# Designing a minibinder against an RNase H type-1 domain-containing protein

The target is the RNase H type-1 domain-containing protein from a member of the Microgenomates group.

Target sequence: MKLSIFCDGGARGNPGPAATGFVVKDHTGHILHQHSEAIGTATNNVAEYRAVLSALQWLIPQLDARRYQLDAVNFFLDSALVVNQLNGRFKIKSAHLRDLIVQVKILESKVTAPITYTAIPRTQNSQADSLVNQALDSSFL

Starting minibinder: SEREELRELMEKLVQQLVRYLYRRIAEAGDGNEELFEKLLEVLTKGVKEAYRKLKKGEKFTKEELRRLFERVIKKMDEAVEEDEDEEEEE

A model of the two together, with the target as the first chain:
Amino acid sequence: MKLSIFCDGGARGNPGPAATGFVVKDHTGHILHQHSEAIGTATNNVAEYRAVLSALQWLIPQLDARRYQLDAVNFFLDSALVVNQLNGRFKIKSAHLRDLIVQVKILESKVTAPITYTAIPRTQNSQADSLVNQALDSSFL
Amino acid sequence: SEREELRELMEKLVQQLVRYLYRRIAEAGDGNEELFEKLLEVLTKGVKEAYRKLKKGEKFTKEELRRLFERVIKKMDEAVEEDEDEEEEE
Repeated sequence: MKLSIFCDGGARGNPGPAATGFVVKDHTGHILHQHSEAIGTATNNVAEYRAVLSALQWLIPQLDARRYQLDAVNFFLDSALVVNQLNGRFKIKSAHLRDLIVQVKILESKVTAPITYTAIPRTQNSQADSLVNQALDSSFL
Repeated sequence: SEREELRELMEKLVQQLVRYLYRRIAEAGDGNEELFEKLLEVLTKGVKEAYRKLKKGEKFTKEELRRLFERVIKKMDEAVEEDEDEEEEE
């Protein structure tokens, strides 16, 4: 089985009130799971990383419970910068972003299936983007 | 269970590796981006190997796990020494 996980994170301000969202799909595009979460004040890049962390934190218990037998996990983000950093193509200068990528890589190590990160146009990430906006809108209550 | 105890030790050792990585980065200077990437790669490879062995279900002792992590620390030290030699050549 191959999972596609669409991640988005964003802030209203940079930094500003921020949120994460992710959508998990099977190979037919059926939504298996979706999640959103307000994360307090953060930059856009921090929110993008935290969306990936949130998705991995959801995924690992599913694999431990053997709910899925995975051949691959394919992550899609609309941030080329974050994708290139996750793939080791770009160096990371920010101490906060370094801490986040260390956390991502540790969680990746717990997943036996191959993991990929691919940058996509924002128009192809609308479901994850909608989840981010929903979480941001709800956080003013 | 003995397997749950190994997982708990694994998590503690991983946290110790992360702290060691940051200690070496602080000693070399936080702006050394190349060293950070080298140390992260060494850490990631070691942690992945440890989880792979734990998941295979083969007999794997706490002492063998500690020795694996000691080897990861040694590889980190080698990466730091290699980085220092390159800076002297410049």

Every structure and every change in binding described here is a computer model's prediction; none of it was observed in an experiment.

## Position 22 on helix 1

If the binder carried Y22F, would its predicted binding to the target get stronger? In the starting design, Y22 sits on the binder's first helix, where its side chain hydrogen-bonds to the backbone of the target's D99.

Yes, it is predicted to get stronger, so Y22F is carried forward. F22 gives up that hydrogen bond and rests against the target's R98 and V102 instead. A likely reason is that a ring without a polar hydroxyl is better suited to lying against nonpolar V102.

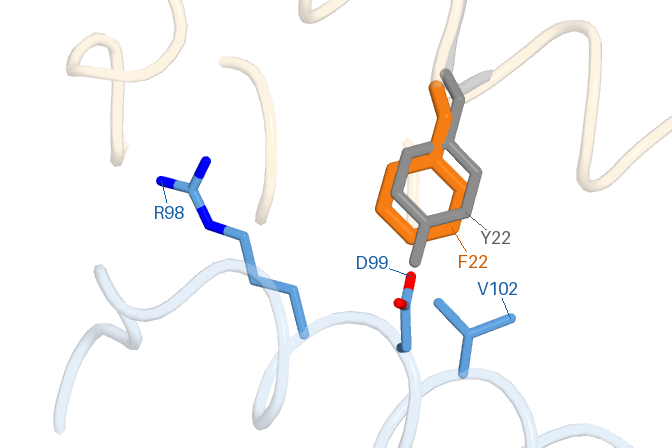
Close-up of Y22F, with the old side chain in gray, the new one in orange and the target's R98, D99 and V102 in blue. Dashes in these pictures mark polar contacts in a single prediction; the discussion ignores those that don't recur across predictions.

## Positions 36 and 40 on helix 2

Is the F36Y mutant a stronger or weaker predicted binder than the running best? F36, on the binder's second helix, lies against the target's R98, I101 and V102.

Much weaker, according to the model. Y36 keeps only R98, now adding a hydrogen bond to its backbone, and the binder's L40 loses its contact with the target's I101. The ring is still there, so the added polar hydroxyl is the probable problem beside I101 and V102.

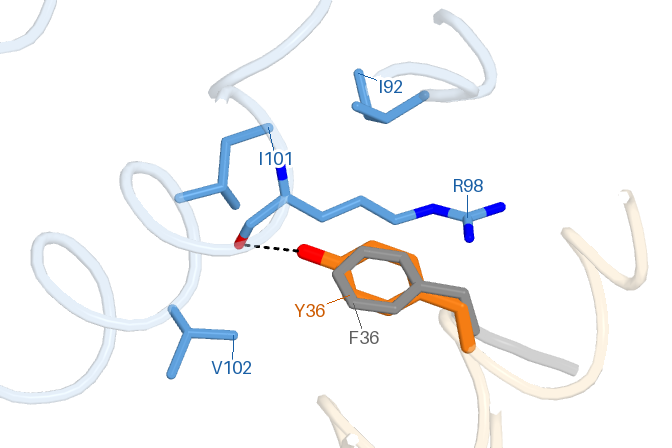
Close-up of F36Y with the target's I92, R98, I101 and V102.

How does L40I/L43P change predicted binding? On the same helix, L40 nestles among the target's I101, V102 and K105, while L43 only grazes the target's I106.

It erodes it badly. The model finds no placement it trusts for this mutant, so there are no new contacts to read. Proline commonly disrupts helices, which may contribute, but the pair alone can't say which replacement does the harm.

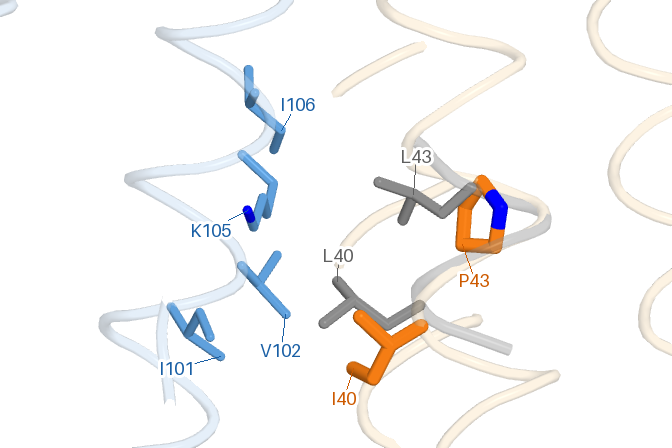
Close-up of L40I/L43P, laid onto the earlier design's pose, with the target's I101, V102, K105 and I106.

If the binder carried D30Y/F36E, would its predicted binding get stronger? D30, in the loop between the helices, makes a hydrogen bond from its backbone to the target's R98. F36 still covers the target's R98, I101 and V102.

No, it is expected to weaken greatly, and again the model offers no trustworthy pose. A charged side chain in place of F36 would probably sit poorly against I101 and V102, though D30Y may share the blame.

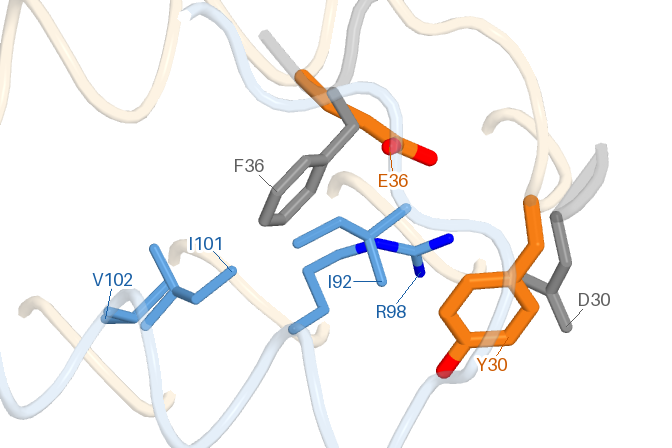
Close-up of D30Y/F36E with the target's I92, R98, I101 and V102.

Is the L40I mutant a stronger or weaker predicted binder than the running best? This is the position 40 replacement on its own, with L40 touching the target's I101, V102 and K105 beforehand.

Much weaker, the model predicts, so L40I is damaging even without L43P. The pose is once more unreliable, and contacts can't explain the drop. Isoleucine matches leucine in size and polarity, which leaves its different branching as a tentative explanation.

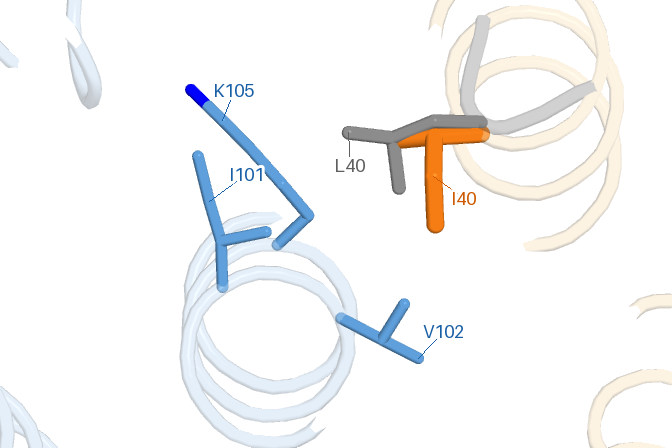
Close-up of L40I, laid onto the earlier design's pose, with the target's I101, V102 and K105.

## Position 22 again, and the acidic side of helix 2

How does F22L/E33D change predicted binding? F22 lies on the target's R98 and V102, and E33, near the start of helix 2, rests against the target's K91.

It cuts it sharply. L22 touches the target's R98 and D99 but no longer V102, while D33 stays against K91. Elsewhere, the binder gains a Q15 hydrogen bond to the target's Q103, a D30 salt bridge with R98 and a T44 contact with K105. It loses the E11 salt bridge with K110, the E34 salt bridge with K91 and L40's contact with I101. Leucine's lack of an aromatic ring may matter, but the two replacements aren't separated here.

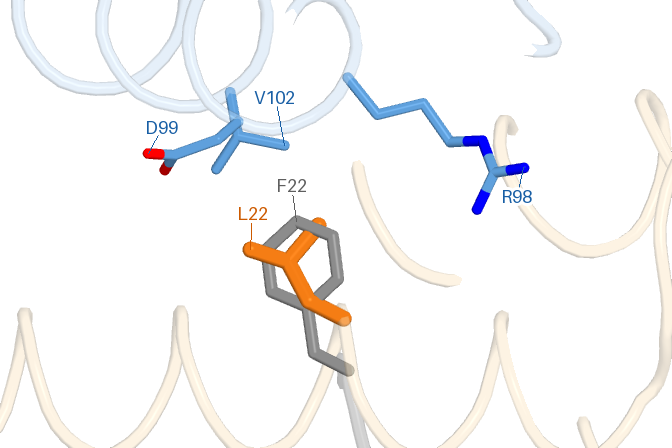
Close-up of F22L, from the F22L/E33D mutant, with the target's R98, D99 and V102.

If the binder carried E34Q/T44E, would its predicted binding get stronger? E34 forms a salt bridge with the target's K91, and T44, further along helix 2, sits loosely near the target's K105 and S109.

No, it is predicted to stay about the same, and the running best is unchanged. Q34 is left with only a loose contact to K91. E44 settles against K105 but also comes close to the target's E108, which has the same charge. Perhaps small gains and losses in charge pairing cancel out.

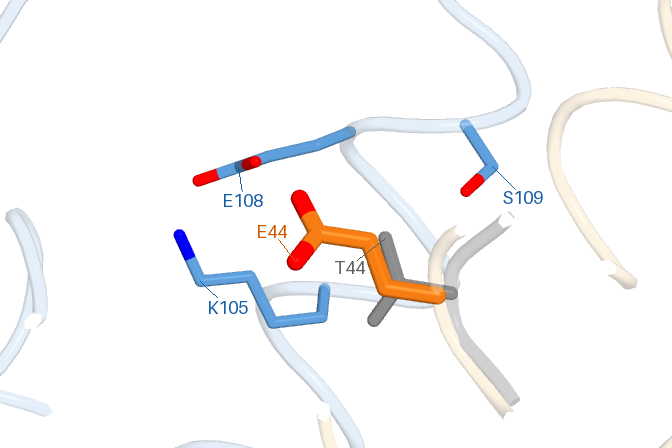
Close-up of T44E, from the E34Q/T44E mutant, with the target's K105, E108 and S109.

## The nonpolar faces of both helices

Is the F36L/L40M mutant a stronger or weaker predicted binder than the running best? F36 covers the target's R98, I101 and V102, and L40 covers I101, V102 and K105.

Much weaker, in the model's estimate, with no dependable pose. Both new side chains are nonpolar, so polarity isn't the obvious culprit. Losing the aromatic ring at 36 is one possibility, but the pair leaves the blame undivided.

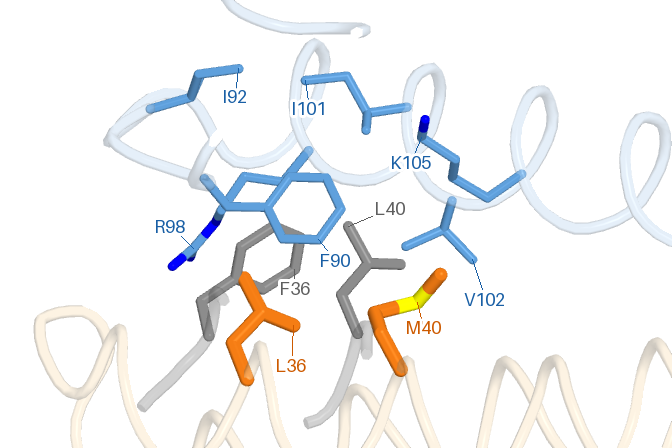
Close-up of F36L/L40M with the target's F90, I92, R98, I101, V102 and K105.

How does V14F/V18E change predicted binding? Both valines are on helix 1: V14 lies against the target's I106 and V18 against the target's V102.

It weakens it severely. F14 finds no lasting contact with the target, and E18 still touches V102 but now sits near the target's D99, another negative charge. That repulsion probably contributes. T44 picks up K105, while E34 loses its salt bridge with K91, L40 loses I101 and Y51 loses S109.

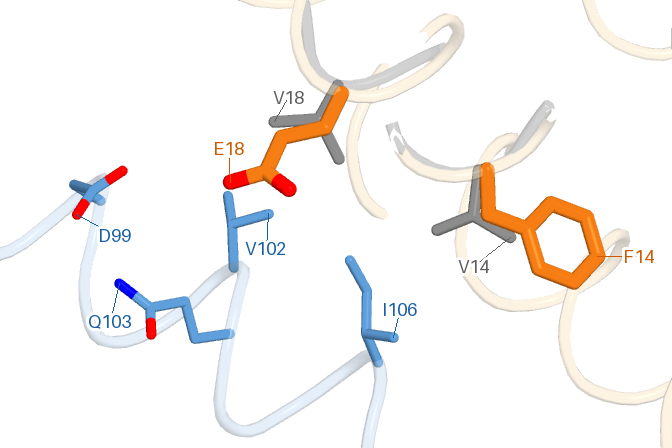
Close-up of V14F/V18E with the target's D99, V102, Q103 and I106.

If the binder carried E33A/L43I, would its predicted binding get stronger? E33 rests on the target's K91, and L43 makes only slight contact with the target's I106.

No, the model expects it to become much weaker. A33 still touches K91 and I43 still grazes I106. V18 gains I106, but L40 loses I101 and Y51 loses S109. One plausible factor is the missing negative charge beside basic K91, though L43I can't be excluded.

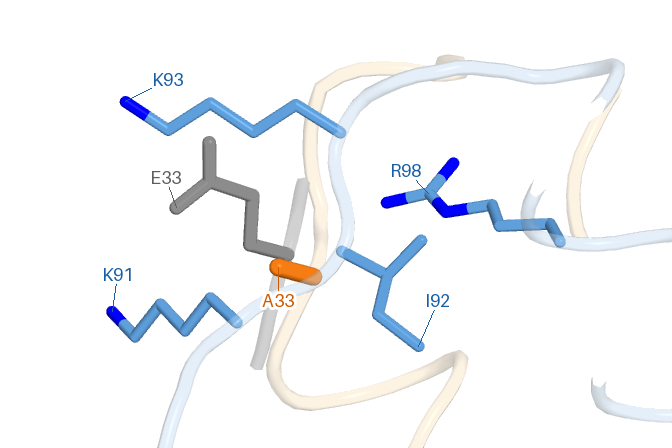
Close-up of E33A, from the E33A/L43I mutant, with the target's K91, I92, K93 and R98.

Is the F36N/L40F mutant a stronger or weaker predicted binder than the running best? It removes the aromatic side chain from 36, next to the target's R98, I101 and V102, and puts one at 40, next to I101, V102 and K105.

Much weaker, by the model's reckoning, and without a credible pose. Polar asparagine is a poor match for I101 and V102, and the phenylalanine at 40 evidently doesn't make up for it.

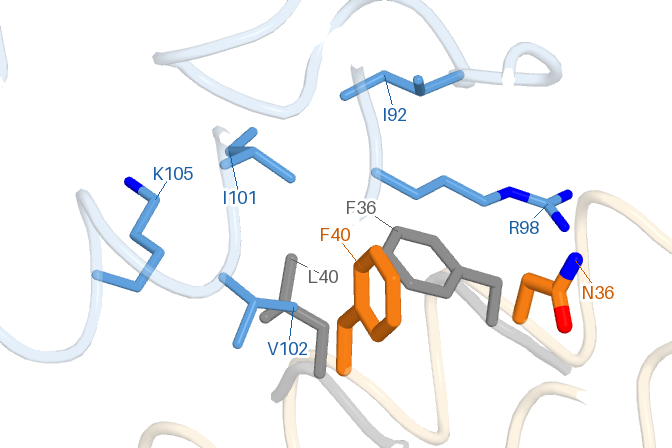
Close-up of F36N/L40F, laid onto the earlier design's pose, with the target's I92, R98, I101, V102 and K105.

## The loop and the flanks of helix 2

How does N32Q/K48R change predicted binding? N32, in the loop, is loosely placed by the target's R98, and K48, toward the far end of helix 2, lies against the target's S109.

It lowers it, plainly but less drastically than many of the mutants above. Q32 and R48 keep much the same contacts as the residues they replace. The differences are elsewhere: D30 loses its backbone hydrogen bond to R98, and E34 its salt bridge with K91. Those losses may account for the drop, but neither replacement can be singled out.

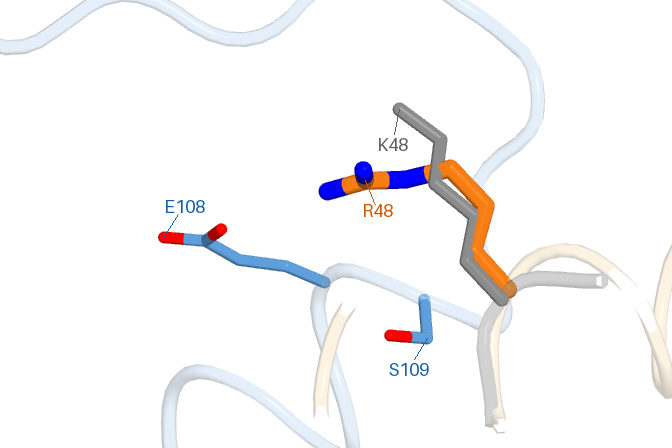
Close-up of K48R, from the N32Q/K48R mutant, with the target's E108 and S109.

If the binder carried F36L/E37V, would its predicted binding get stronger? F36 holds its place over the target's R98, I101 and V102, while its neighbor E37 touches the target's K91.

No, it is predicted to weaken greatly, with no pose worth interpreting. The mutant loses both an aromatic ring and a negative charge near a lysine, and either could be responsible.

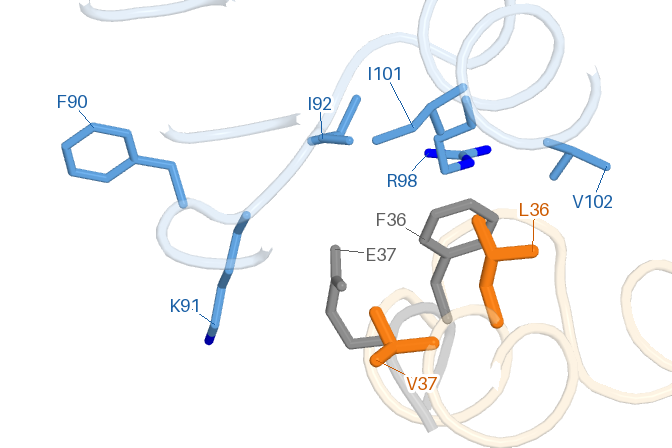
Close-up of F36L/E37V with the target's F90, K91, I92, R98, I101 and V102.

## Position 33 and the target's basic residues

Is the E33Q mutant a stronger or weaker predicted binder than the running best? E33 still lies against the target's K91, and here it changes alone.

Much weaker, the model says, despite some apparent gains. Q33 keeps K91 and adds hydrogen bonds to the target's R98 and the backbone of I92, while T44 gains K105. However, E34 loses its salt bridge with K91 and L40 its contact with I101. The new hydrogen bonds don't explain the result; the loss of negative charge among basic residues might.

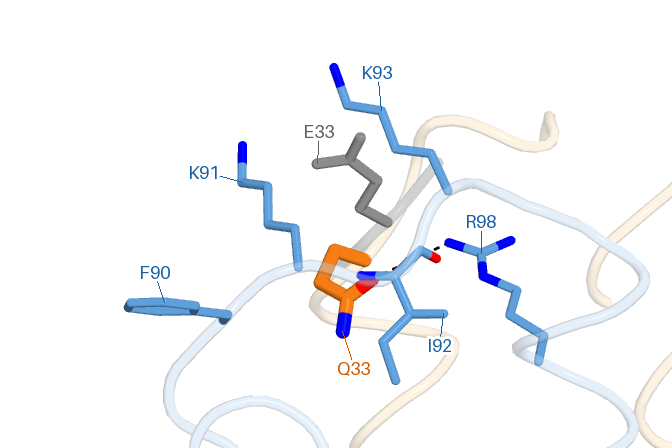
Close-up of E33Q with the target's F90, K91, I92, K93 and R98.

How does I25V/E33D change predicted binding? I25, on helix 1, is barely in reach of the target's R98, and E33 touches the target's K91.

It improves it, and both replacements join Y22F in the running best. D33 contacts K91 and K93 and forms salt bridges with K93 and R98. N32 gains a hydrogen bond to R98, while D30 loses its backbone one. V25 stays as marginal as I25 was. The new pairing of opposite charges is a likely source of the gain, though I25V isn't ruled out.

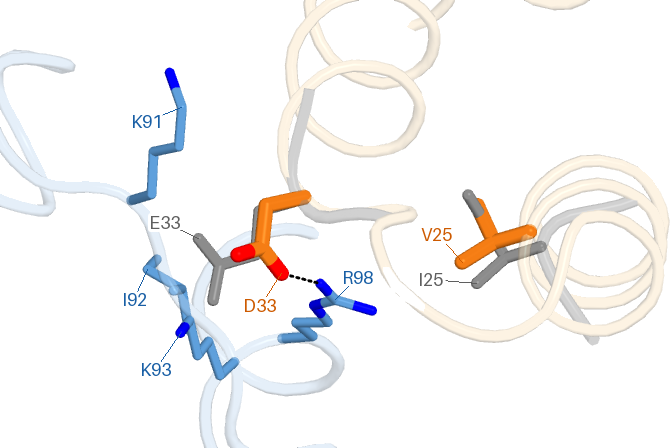
Close-up of I25V/E33D with the target's K91, I92, K93 and R98.

## Position 47 near S109

If the binder carried V47A, would its predicted binding get stronger? V47, on helix 2, makes only a faint contact with the target's S109.

No, it is expected to stay about the same, so V47 is kept. A47 is just as loosely placed, which suggests that the side chain's size matters little here.

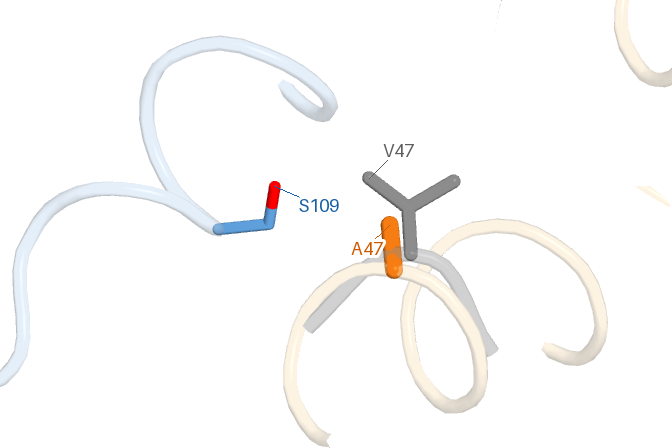
Close-up of V47A with the target's S109.

## The best design

The best design overall is the I25V/E33D mutant, which also carries Y22F. It is predicted to bind far better than the starting design.

Final minibinder: SEREELRELMEKLVQQLVRYLFRRVAEAGDGNDELFEKLLEVLTKGVKEAYRKLKKGEKFTKEELRRLFERVIKKMDEAVEEDEDEEEEE

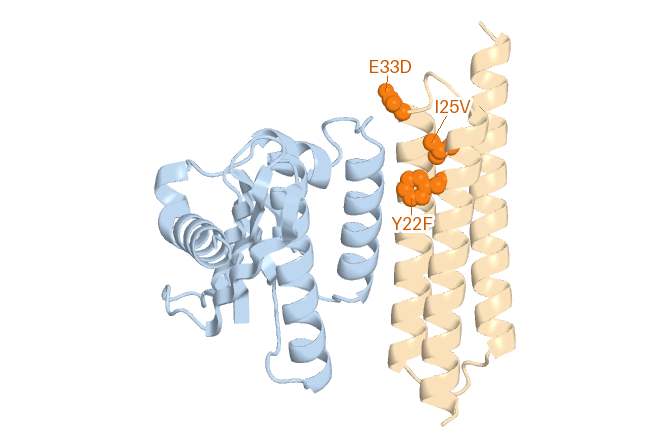
The whole final complex, with the target in pale blue, the binder in pale orange and the side chains that differ from the start, at Y22F, I25V and E33D, as orange spheres.

## What this target wants from a binder

The predictions favor a nonpolar center flanked by well-placed charges. At its heart, F36 and L40 cover the target's I101 and V102, with R98 and K105 alongside. Position 36 favors phenylalanine: tyrosine alone is predicted to be far worse, and leucine, glutamate and asparagine all fail in pairs. Position 40 favors leucine: isoleucine alone is damaging, while methionine and phenylalanine were tried only beside changes at 36.

On helix 1, position 22 favors a nonpolar aromatic ring. Phenylalanine beats tyrosine there, and leucine does badly, though only alongside E33D. V14 and V18 look worth keeping small and nonpolar, but they were changed only together.

Around K91, K93 and R98, the target appears to want negative charge. Position 33 favors an acid: glutamine alone is much worse, and alanine is too when paired with L43I. Aspartate appears in both a much weaker mutant and the best one, so its benefit seems to depend on its company, with F22 in place.

Elsewhere there is more freedom. V47 tolerates trimming, and E34Q/T44E makes little difference. What the predictions advise against is polar or charged groups facing I101 and V102, negative charge near the target's D99, and judging a replacement by its hydrogen bonds alone.